Client: My target is an LXG domain-containing protein from Paenibacillus. The site is a mostly helical surface that mixes hydrophobic, polar and charged side chains, and my design is a 64-residue minibinder with two helices.

The target sequence is: MADIEHAFNQFLSIRMDYIDKSILSQSDEYKHLIGDCNRIFLDLLTKLPEDCKDTLQNYDTATTLLQGIAEVLMYKQGLHDGISLNRLSADT

The starting binder is: MSPTGEYEFEFYKTKYELVKALVSIIMRRMREQGEADEEVFSLLDELVELTKAMMEEVERLVSQ

The two are predicted to dock like this:
Amino acid sequence: MADIEHAFNQFLSIRMDYIDKSILSQSDEYKHLIGDCNRIFLDLLTKLPEDCKDTLQNYDTATTLLQGIAEVLMYKQGLHDGISLNRLSADT
Amino acid sequence: MSPTGEYEFEFYKTKYELVKALVSIIMRRMREQGEADEEVFSLLDELVELTKAMMEEVERLVSQ
Repeated sequence: MADIEHAFNQFLSIRMDYIDKSILSQSDEYKHLIGDCNRIFLDLLTKLPEDCKDTLQNYDTATTLLQGIAEVLMYKQGLHDGISLNRLSADT
Repeated sequence: MSPTGEYEFEFYKTKYELVKALVSIIMRRMREQGEADEEVFSLLDELVELTKAMMEEVERLVSQ
């Protein structure tokens, strides 16, 4: 059970990683924006009051989780569409 | 726009909205605590602008 679920999650990660890297990783503008965001984020961590640092760090954790959820949803949509097409072919 | 591109844009749009809300919360808390700091507020505003620019670049890329 755990091994099958783990393998499926690895497959999703590889597929989503390919799509993301083939589009976004080729944009110099996107790379620049990411670099600037990371620089600003680290600068803020040194300058914010301690209770605000926790809030900023929780945001970073939340966006990472949202990215993972979005990647799973995009793969499930593609898998669902593929299953539907296969069912139509089998009925003919 | 493809269904994958639509999800990608929606993620970055959500990220931008979350950053705006987060920055508002931090600025409000700092003002209420007497900790207003022009340099920190400028960095927070810049973070919002960069996330907006990132959303716009993603939209451009997935619309091609």

Consultant: The structures and outcomes I describe are computed by a structural model, so they are plausible predictions that no measurement has confirmed. Each trial is compared with the parent sequence, the best design up to that point.

Client: How does L to G at position 47 affect recognition? This leucine in the binder's second helix rests against target I40.

Consultant: Predicted recognition suffers. The variant cannot be placed reliably on the target, so there are no new contacts to read. Glycine probably costs both hydrophobic packing and helix stability.

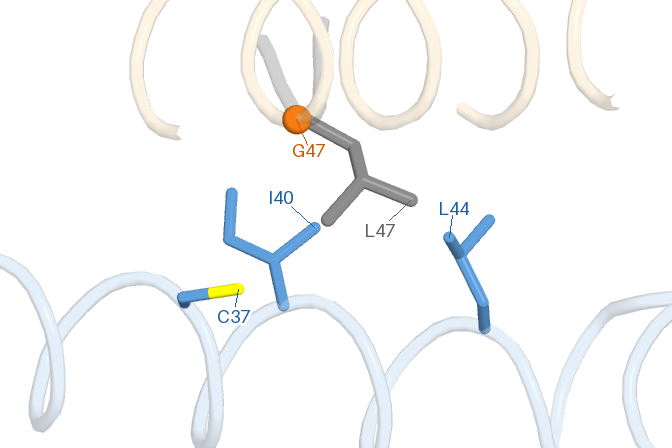
L to G at position 47 near target C37, I40 and L44, with the old side chain gray, the new residue orange and target residues blue. Here and below, any dashes link polar atoms that lie close in one sampled model; only those that persist from model to model count as bonds in the text.

Client: Would ordering E to T at position 35 give me a better binder? This loop glutamate touches target P49 and lies near the like charge of target D51.

Consultant: No, an equivalent binder is predicted. Threonine only grazes P49, and binder Q33 gains a hydrogen bond to D51. Any relief from repulsion seems too small to matter, and the parent sequence stays.

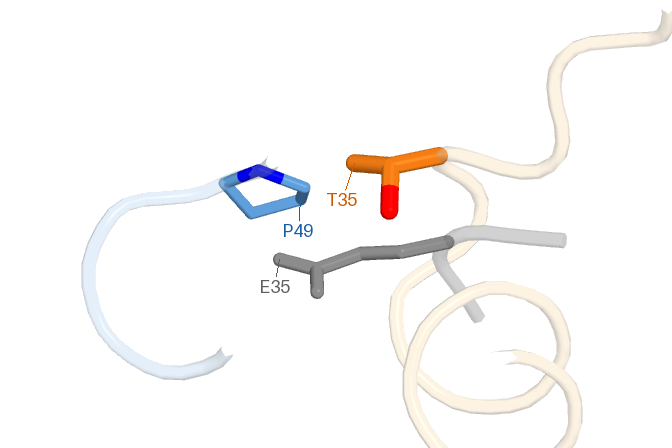
E to T at position 35, beside target P49.

Client: Is E to D at position 57 an improvement? In the second helix, this glutamate hydrogen-bonds to target S27 and leans on target E29 and Y30.

Consultant: No, a predicted step backward, with no dependable binding arrangement. Aspartate keeps the charge but is one carbon shorter and less suited to a helix, so reach or helix stability may be the problem.

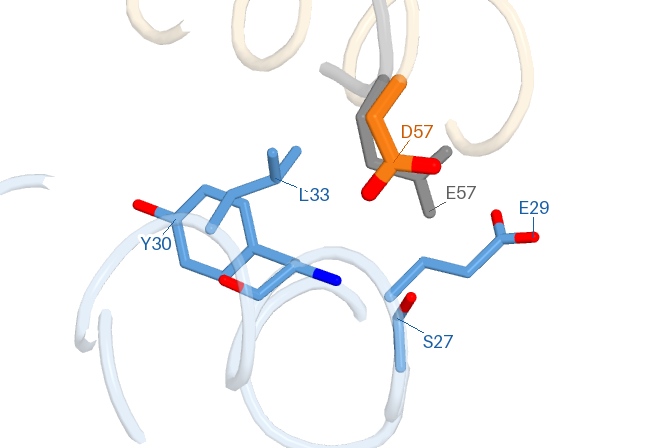
E to D at position 57, with target S27, E29, Y30 and L33.

Client: What does V to L at position 19 do for recognition? The valine, in the first helix, contacts target Y59.

Consultant: Predicted recognition improves greatly, and this becomes the parent sequence. Leucine still meets Y59, but the binder shifts: its R29 gains a salt bridge with target D51, its L47 reaches target L44, and its Y7 leaves target Q77. The longer side chain may seat the helices better.

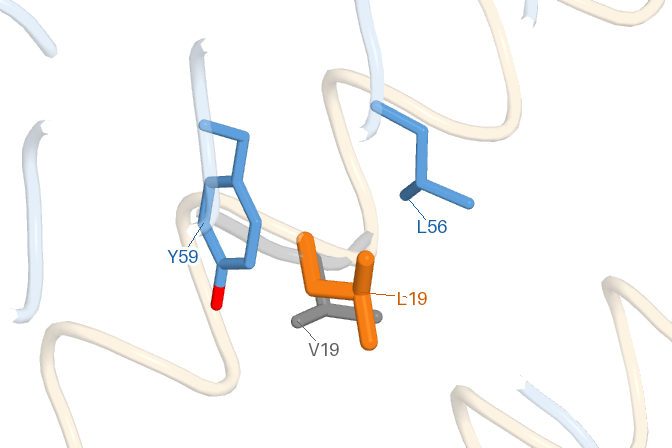
V to L at position 19, with target L56 and Y59 and the old binder overlaid on the new pose.

Client: Would M to T at position 54 make a better binder? This second-helix methionine lies against target Y30, L33 and I34.

Consultant: Yes, a better binder is predicted, and the mutation is carried forward. Threonine keeps only the Y30 contact, while binder T4 and E8 now meet target M74. Perhaps a compact side chain lets this end of the binder settle closer.

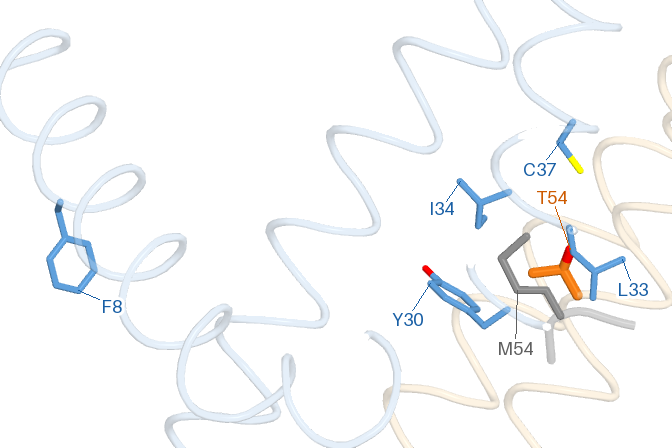
M to T at position 54, with target F8, Y30, L33, I34 and C37.

Client: Does Y to T at position 7, with M to W at position 30, improve on that parent sequence? Both are in the first helix, the tyrosine touching target M74 and the methionine target P49 and C52.

Consultant: No, the prediction is a step backward. Threonine contacts target A70 and M74, and tryptophan target L48 and P49, but binder E35 loses P49 and binder V40 loses target K47. The bulky ring might displace its neighbours, though either mutation could be responsible.

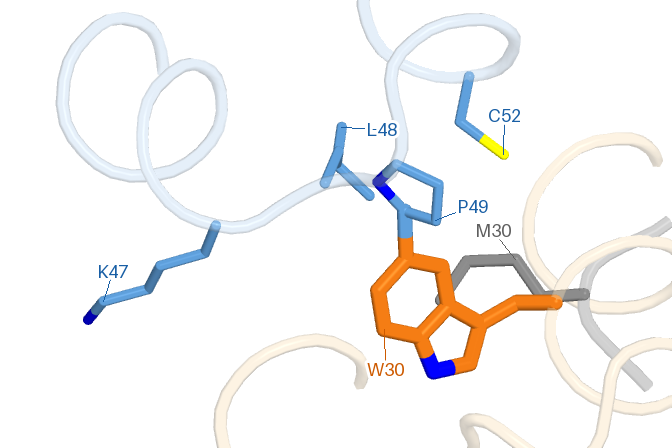
M to W at position 30, with target K47, L48, P49 and C52.

Client: How does recognition respond to T to V at position 54, where threonine touches target Y30?

Consultant: It looks essentially the same in the model, so threonine stays. Valine contacts target L33 and I34 as well as Y30, as methionine does. That suggests threonine's advantage over methionine comes from compact size, with no need for the hydroxyl.

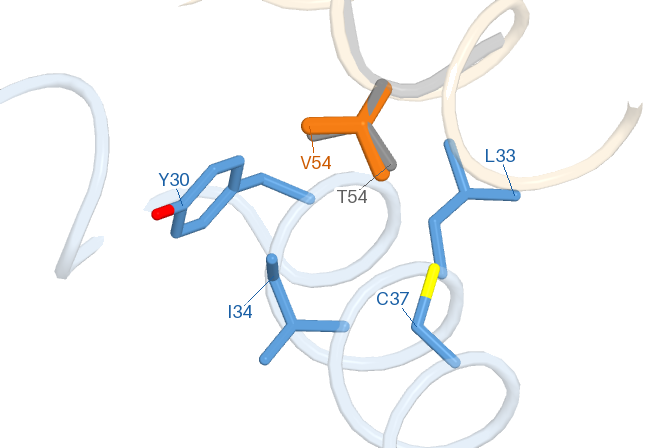
T to V at position 54, with target Y30, L33, I34 and C37.

Client: Would I get a better binder from L to Y at position 47 plus L to M at position 61? Along the second helix, the former leucine contacts target C37, I40 and L44, and the latter target L24 and S27.

Consultant: No, an equivalent one is expected, and neither is kept. Both retain those partners, with tyrosine adding target F41 and methionine target I23. Meanwhile binder M30 loses target C52, and binder E39 stops packing against target K47. The gains and losses may cancel.

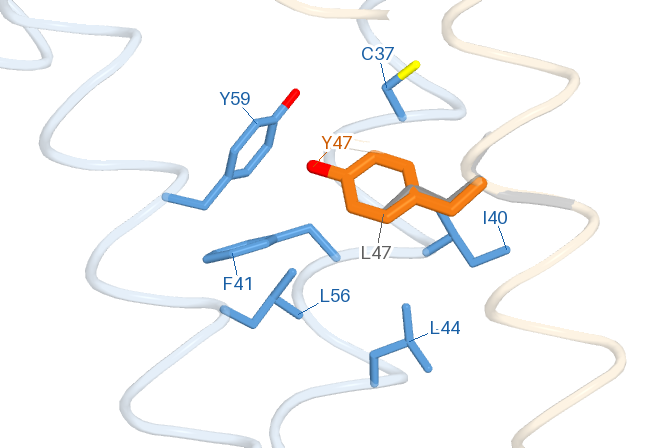
L to Y at position 47, with target C37, I40, F41, L44, L56 and Y59.

Client: Is K to L at position 15, with E to L at position 35, an improvement? The first-helix lysine touches target T63 and has a backbone hydrogen bond with target Y59. The loop glutamate touches target P49.

Consultant: No, a step backward is predicted. Binder L35 keeps P49, but the binder shifts and its L15 meets target L65 and L66. Despite new contacts with target A62 and I69, binder T4, Y7 and E8 all leave target M74. The first helix may be drawn into a poorer position, though this trial cannot separate the mutations.

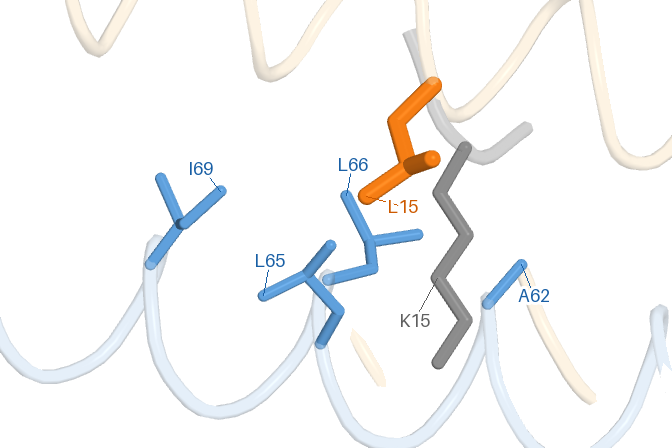
K to L at position 15, with target A62, L65, L66 and I69 and the old binder overlaid on the new pose.

Client: What happens to recognition with Y to F at position 12 and L to G at position 22, both in the first helix? The tyrosine contacts target L24 and Y30, hydrogen-bonding to the latter. The leucine rests on target T55, L56 and Y59.

Consultant: Modelled recognition suffers. Phenylalanine keeps only its packing against Y30, and glycine makes no lasting contact. Binder I26 picks up T55 and L56, but binder R29 loses its salt bridge. The missing hydroxyl, a helix loosened by glycine, or both could explain it.

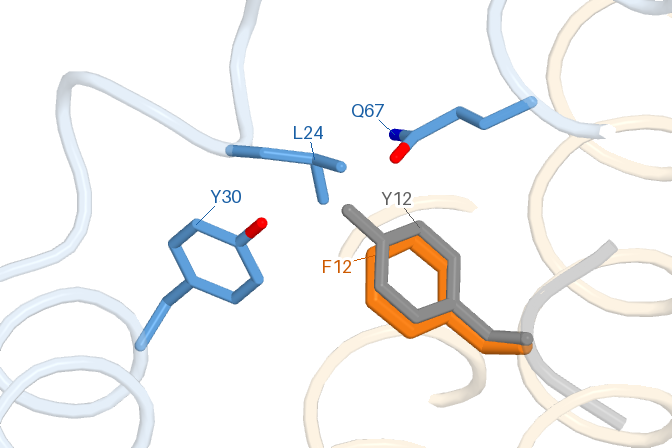
Y to F at position 12, with target L24, Y30 and Q67.

Client: Would ordering T to A at position 14 with L to A at position 22 give a better binder? The first-helix threonine only brushes target L66, while the leucine covers target T55, L56 and Y59.

Consultant: No, the predicted binder is equivalent, and the parent sequence stands. Binder A14 skims L66, and A22 skims T55 and Y59. Binder I25 and I26 gain target T55 and L48 respectively, though binder R29 loses its salt bridge. The large side chain at position 22 seems dispensable, perhaps because neighbours compensate.

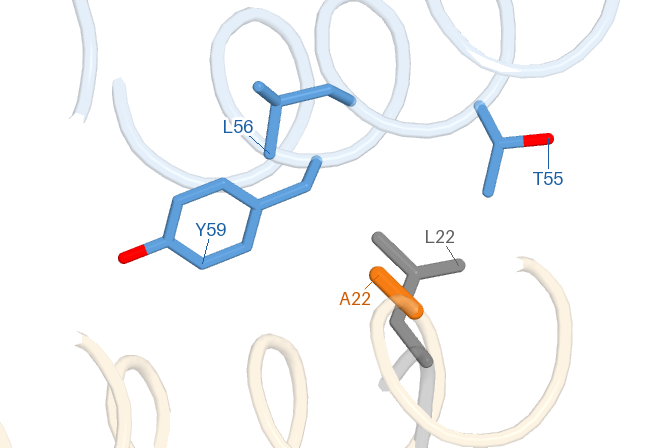
L to A at position 22, with target T55, L56 and Y59.

Client: Is Y to I at position 7, paired with L to A at position 22, an improvement? The tyrosine touches target M74, and the leucine again target T55, L56 and Y59.

Consultant: Yes, a predicted improvement, and both enter the parent sequence. Isoleucine nestles among target A70, L73, M74 and Q77, binder F11 gains A70, and alanine just grazes T55 and Y59. A branched aliphatic side chain plausibly suits the largely hydrophobic patch around M74. The previous trial points toward isoleucine as the cause, but neither mutation appears alone.

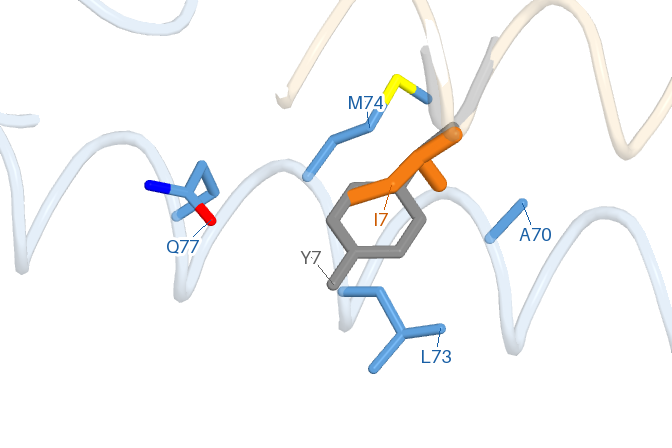
Y to I at position 7, with target A70, L73, M74 and Q77.

Client: How is recognition affected by R to N at position 29? This first-helix arginine now touches target C52 and hydrogen-bonds to target T55.

Consultant: Predicted recognition is essentially unchanged, so arginine stays. The shorter asparagine scarcely reaches C52 and loses the hydrogen bond, while binder F11 gains target T63 and binder E57 gains target L33. That bond appears nonessential.

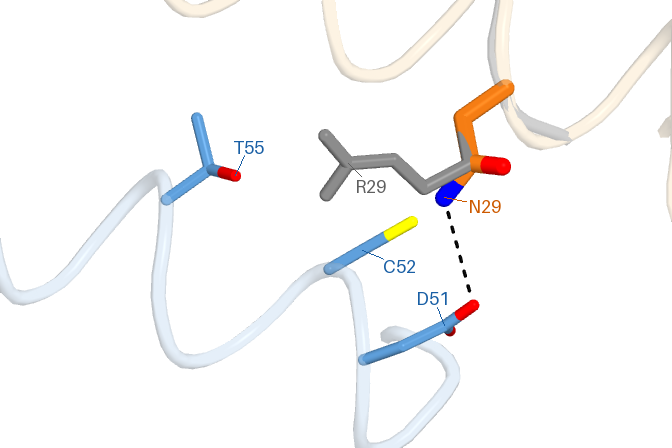
R to N at position 29, with target D51, C52 and T55.

Client: Would Q to R at position 33 give me a better binder? The glutamine, late in the first helix, makes only glancing contact with target D51.

Consultant: No, an equivalent binder is expected, and glutamine remains. Arginine forms a salt bridge with D51, but water probably competes for both charges at this edge of the site, leaving little net gain.

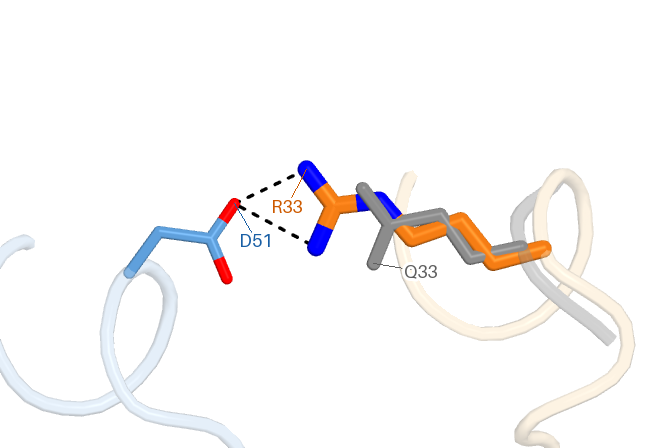
Q to R at position 33, beside target D51.

Client: Does L to F at position 19 improve on the parent sequence? The leucine sits against target Y59.

Consultant: No, it is a large predicted step backward. Phenylalanine reaches target L56 as well as Y59, and some contacts form elsewhere, but binder K15, I25 and V40 lose target Y59, T55 and K47 respectively. The space seems selective for size, with valine too small and a rigid ring too bulky.

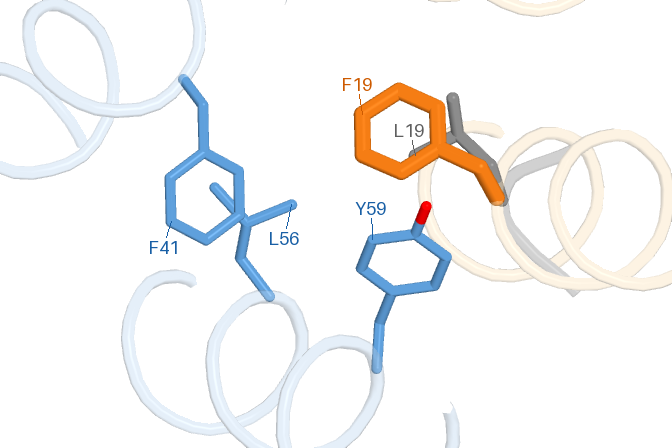
L to F at position 19, with target F41, L56 and Y59.

Client: What does E to K at position 39 mean for recognition? This second-helix glutamate lies against target K47 and forms a salt bridge with it.

Consultant: Recognition looks about the same in the prediction, and glutamate stays. The new lysine finds no stable partner, and binder V40 also loses K47. Since even a charge reversal is tolerated, this salt bridge probably contributes little.

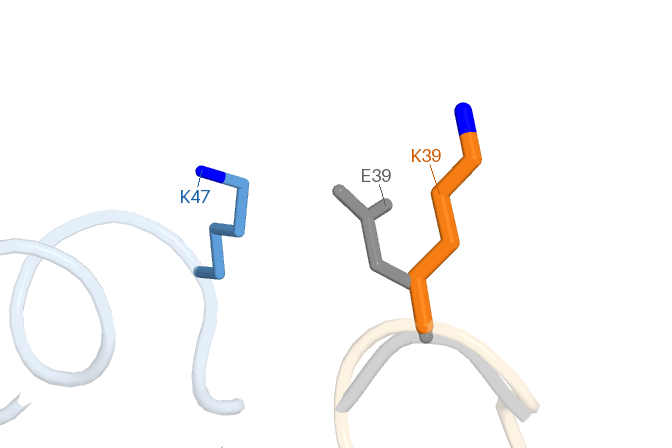
E to K at position 39, beside target K47.

Client: Would I have a better binder with L to D at position 44? This second-helix leucine touches the target's own L44.

Consultant: No, a far worse binder is predicted, with no trustworthy placement on the target. Burying a carboxylate against a hydrophobic surface is costly, which is the likely reason.

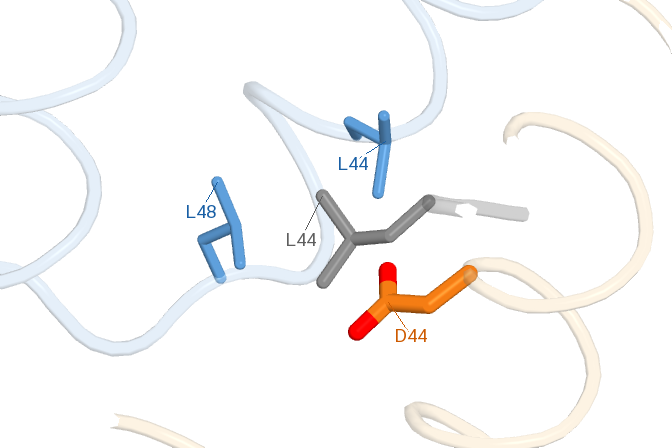
L to D at position 44, with target L44 and L48 and the variant overlaid on the earlier design's pose.

Client: Is K to L at position 15, on its own, an improvement? The lysine now lies along target Y59 and T63.

Consultant: No, the model gives a large step backward. Leucine keeps T63 and trades the packing against Y59 for a backbone hydrogen bond. That modest change does not explain so large a drop, but the result suggests this mutation also hurts in its earlier pairing.

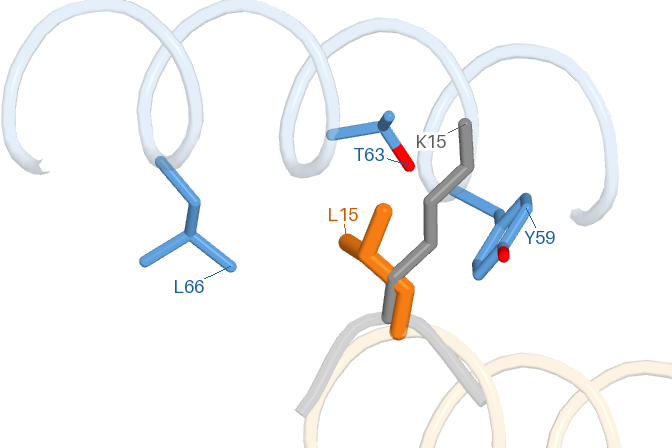
K to L at position 15, with target Y59, T63 and L66.

Client: Which design is best overall?

Consultant: The one carrying Y to I at position 7, V to L at position 19, L to A at position 22 and M to T at position 54. It is predicted to be far better than the start, with a confidently modelled interface.

Its sequence is: MSPTGEIEFEFYKTKYELLKAAVSIIMRRMREQGEADEEVFSLLDELVELTKATMEEVERLVSQ

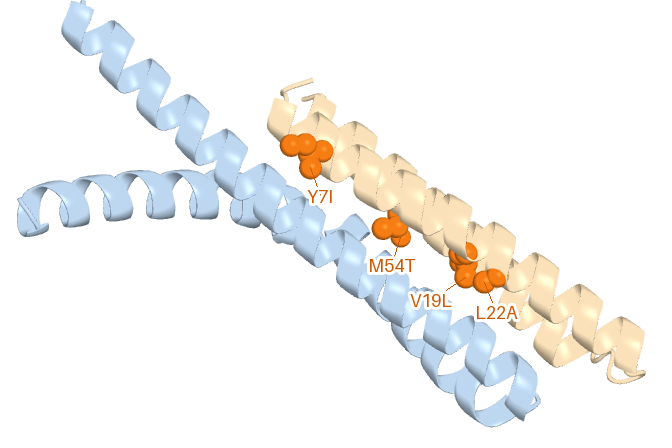
The whole final complex, with the target pale blue, the binder pale orange and side chains that differ from the start as orange spheres.

Client: So what does this target want from a binder?

Consultant: The predictions favor hydrophobic side chains of well-matched size along both helices. On the binder's first helix, that means leucine at 19 against target Y59, lysine at 15 along target Y59 and T63, and probably isoleucine at 7 near target M74. Alanine suffices at 22. On the second helix, they favor leucine at 44 and a substantial side chain at 47 for the surface around target I40 and L44, compact threonine or valine at 54 against target Y30, and glutamate at 57 to reach target S27.

Changing charges at binder positions 29, 33, 35 and 39 one at a time makes little predicted difference. The predictions argue most strongly against phenylalanine at 19, aspartate at 44 and leucine at 15, and also against glycine at 47 and aspartate at 57. Phenylalanine at 12 with glycine at 22, and threonine at 7 with tryptophan at 30, are disfavored as pairs.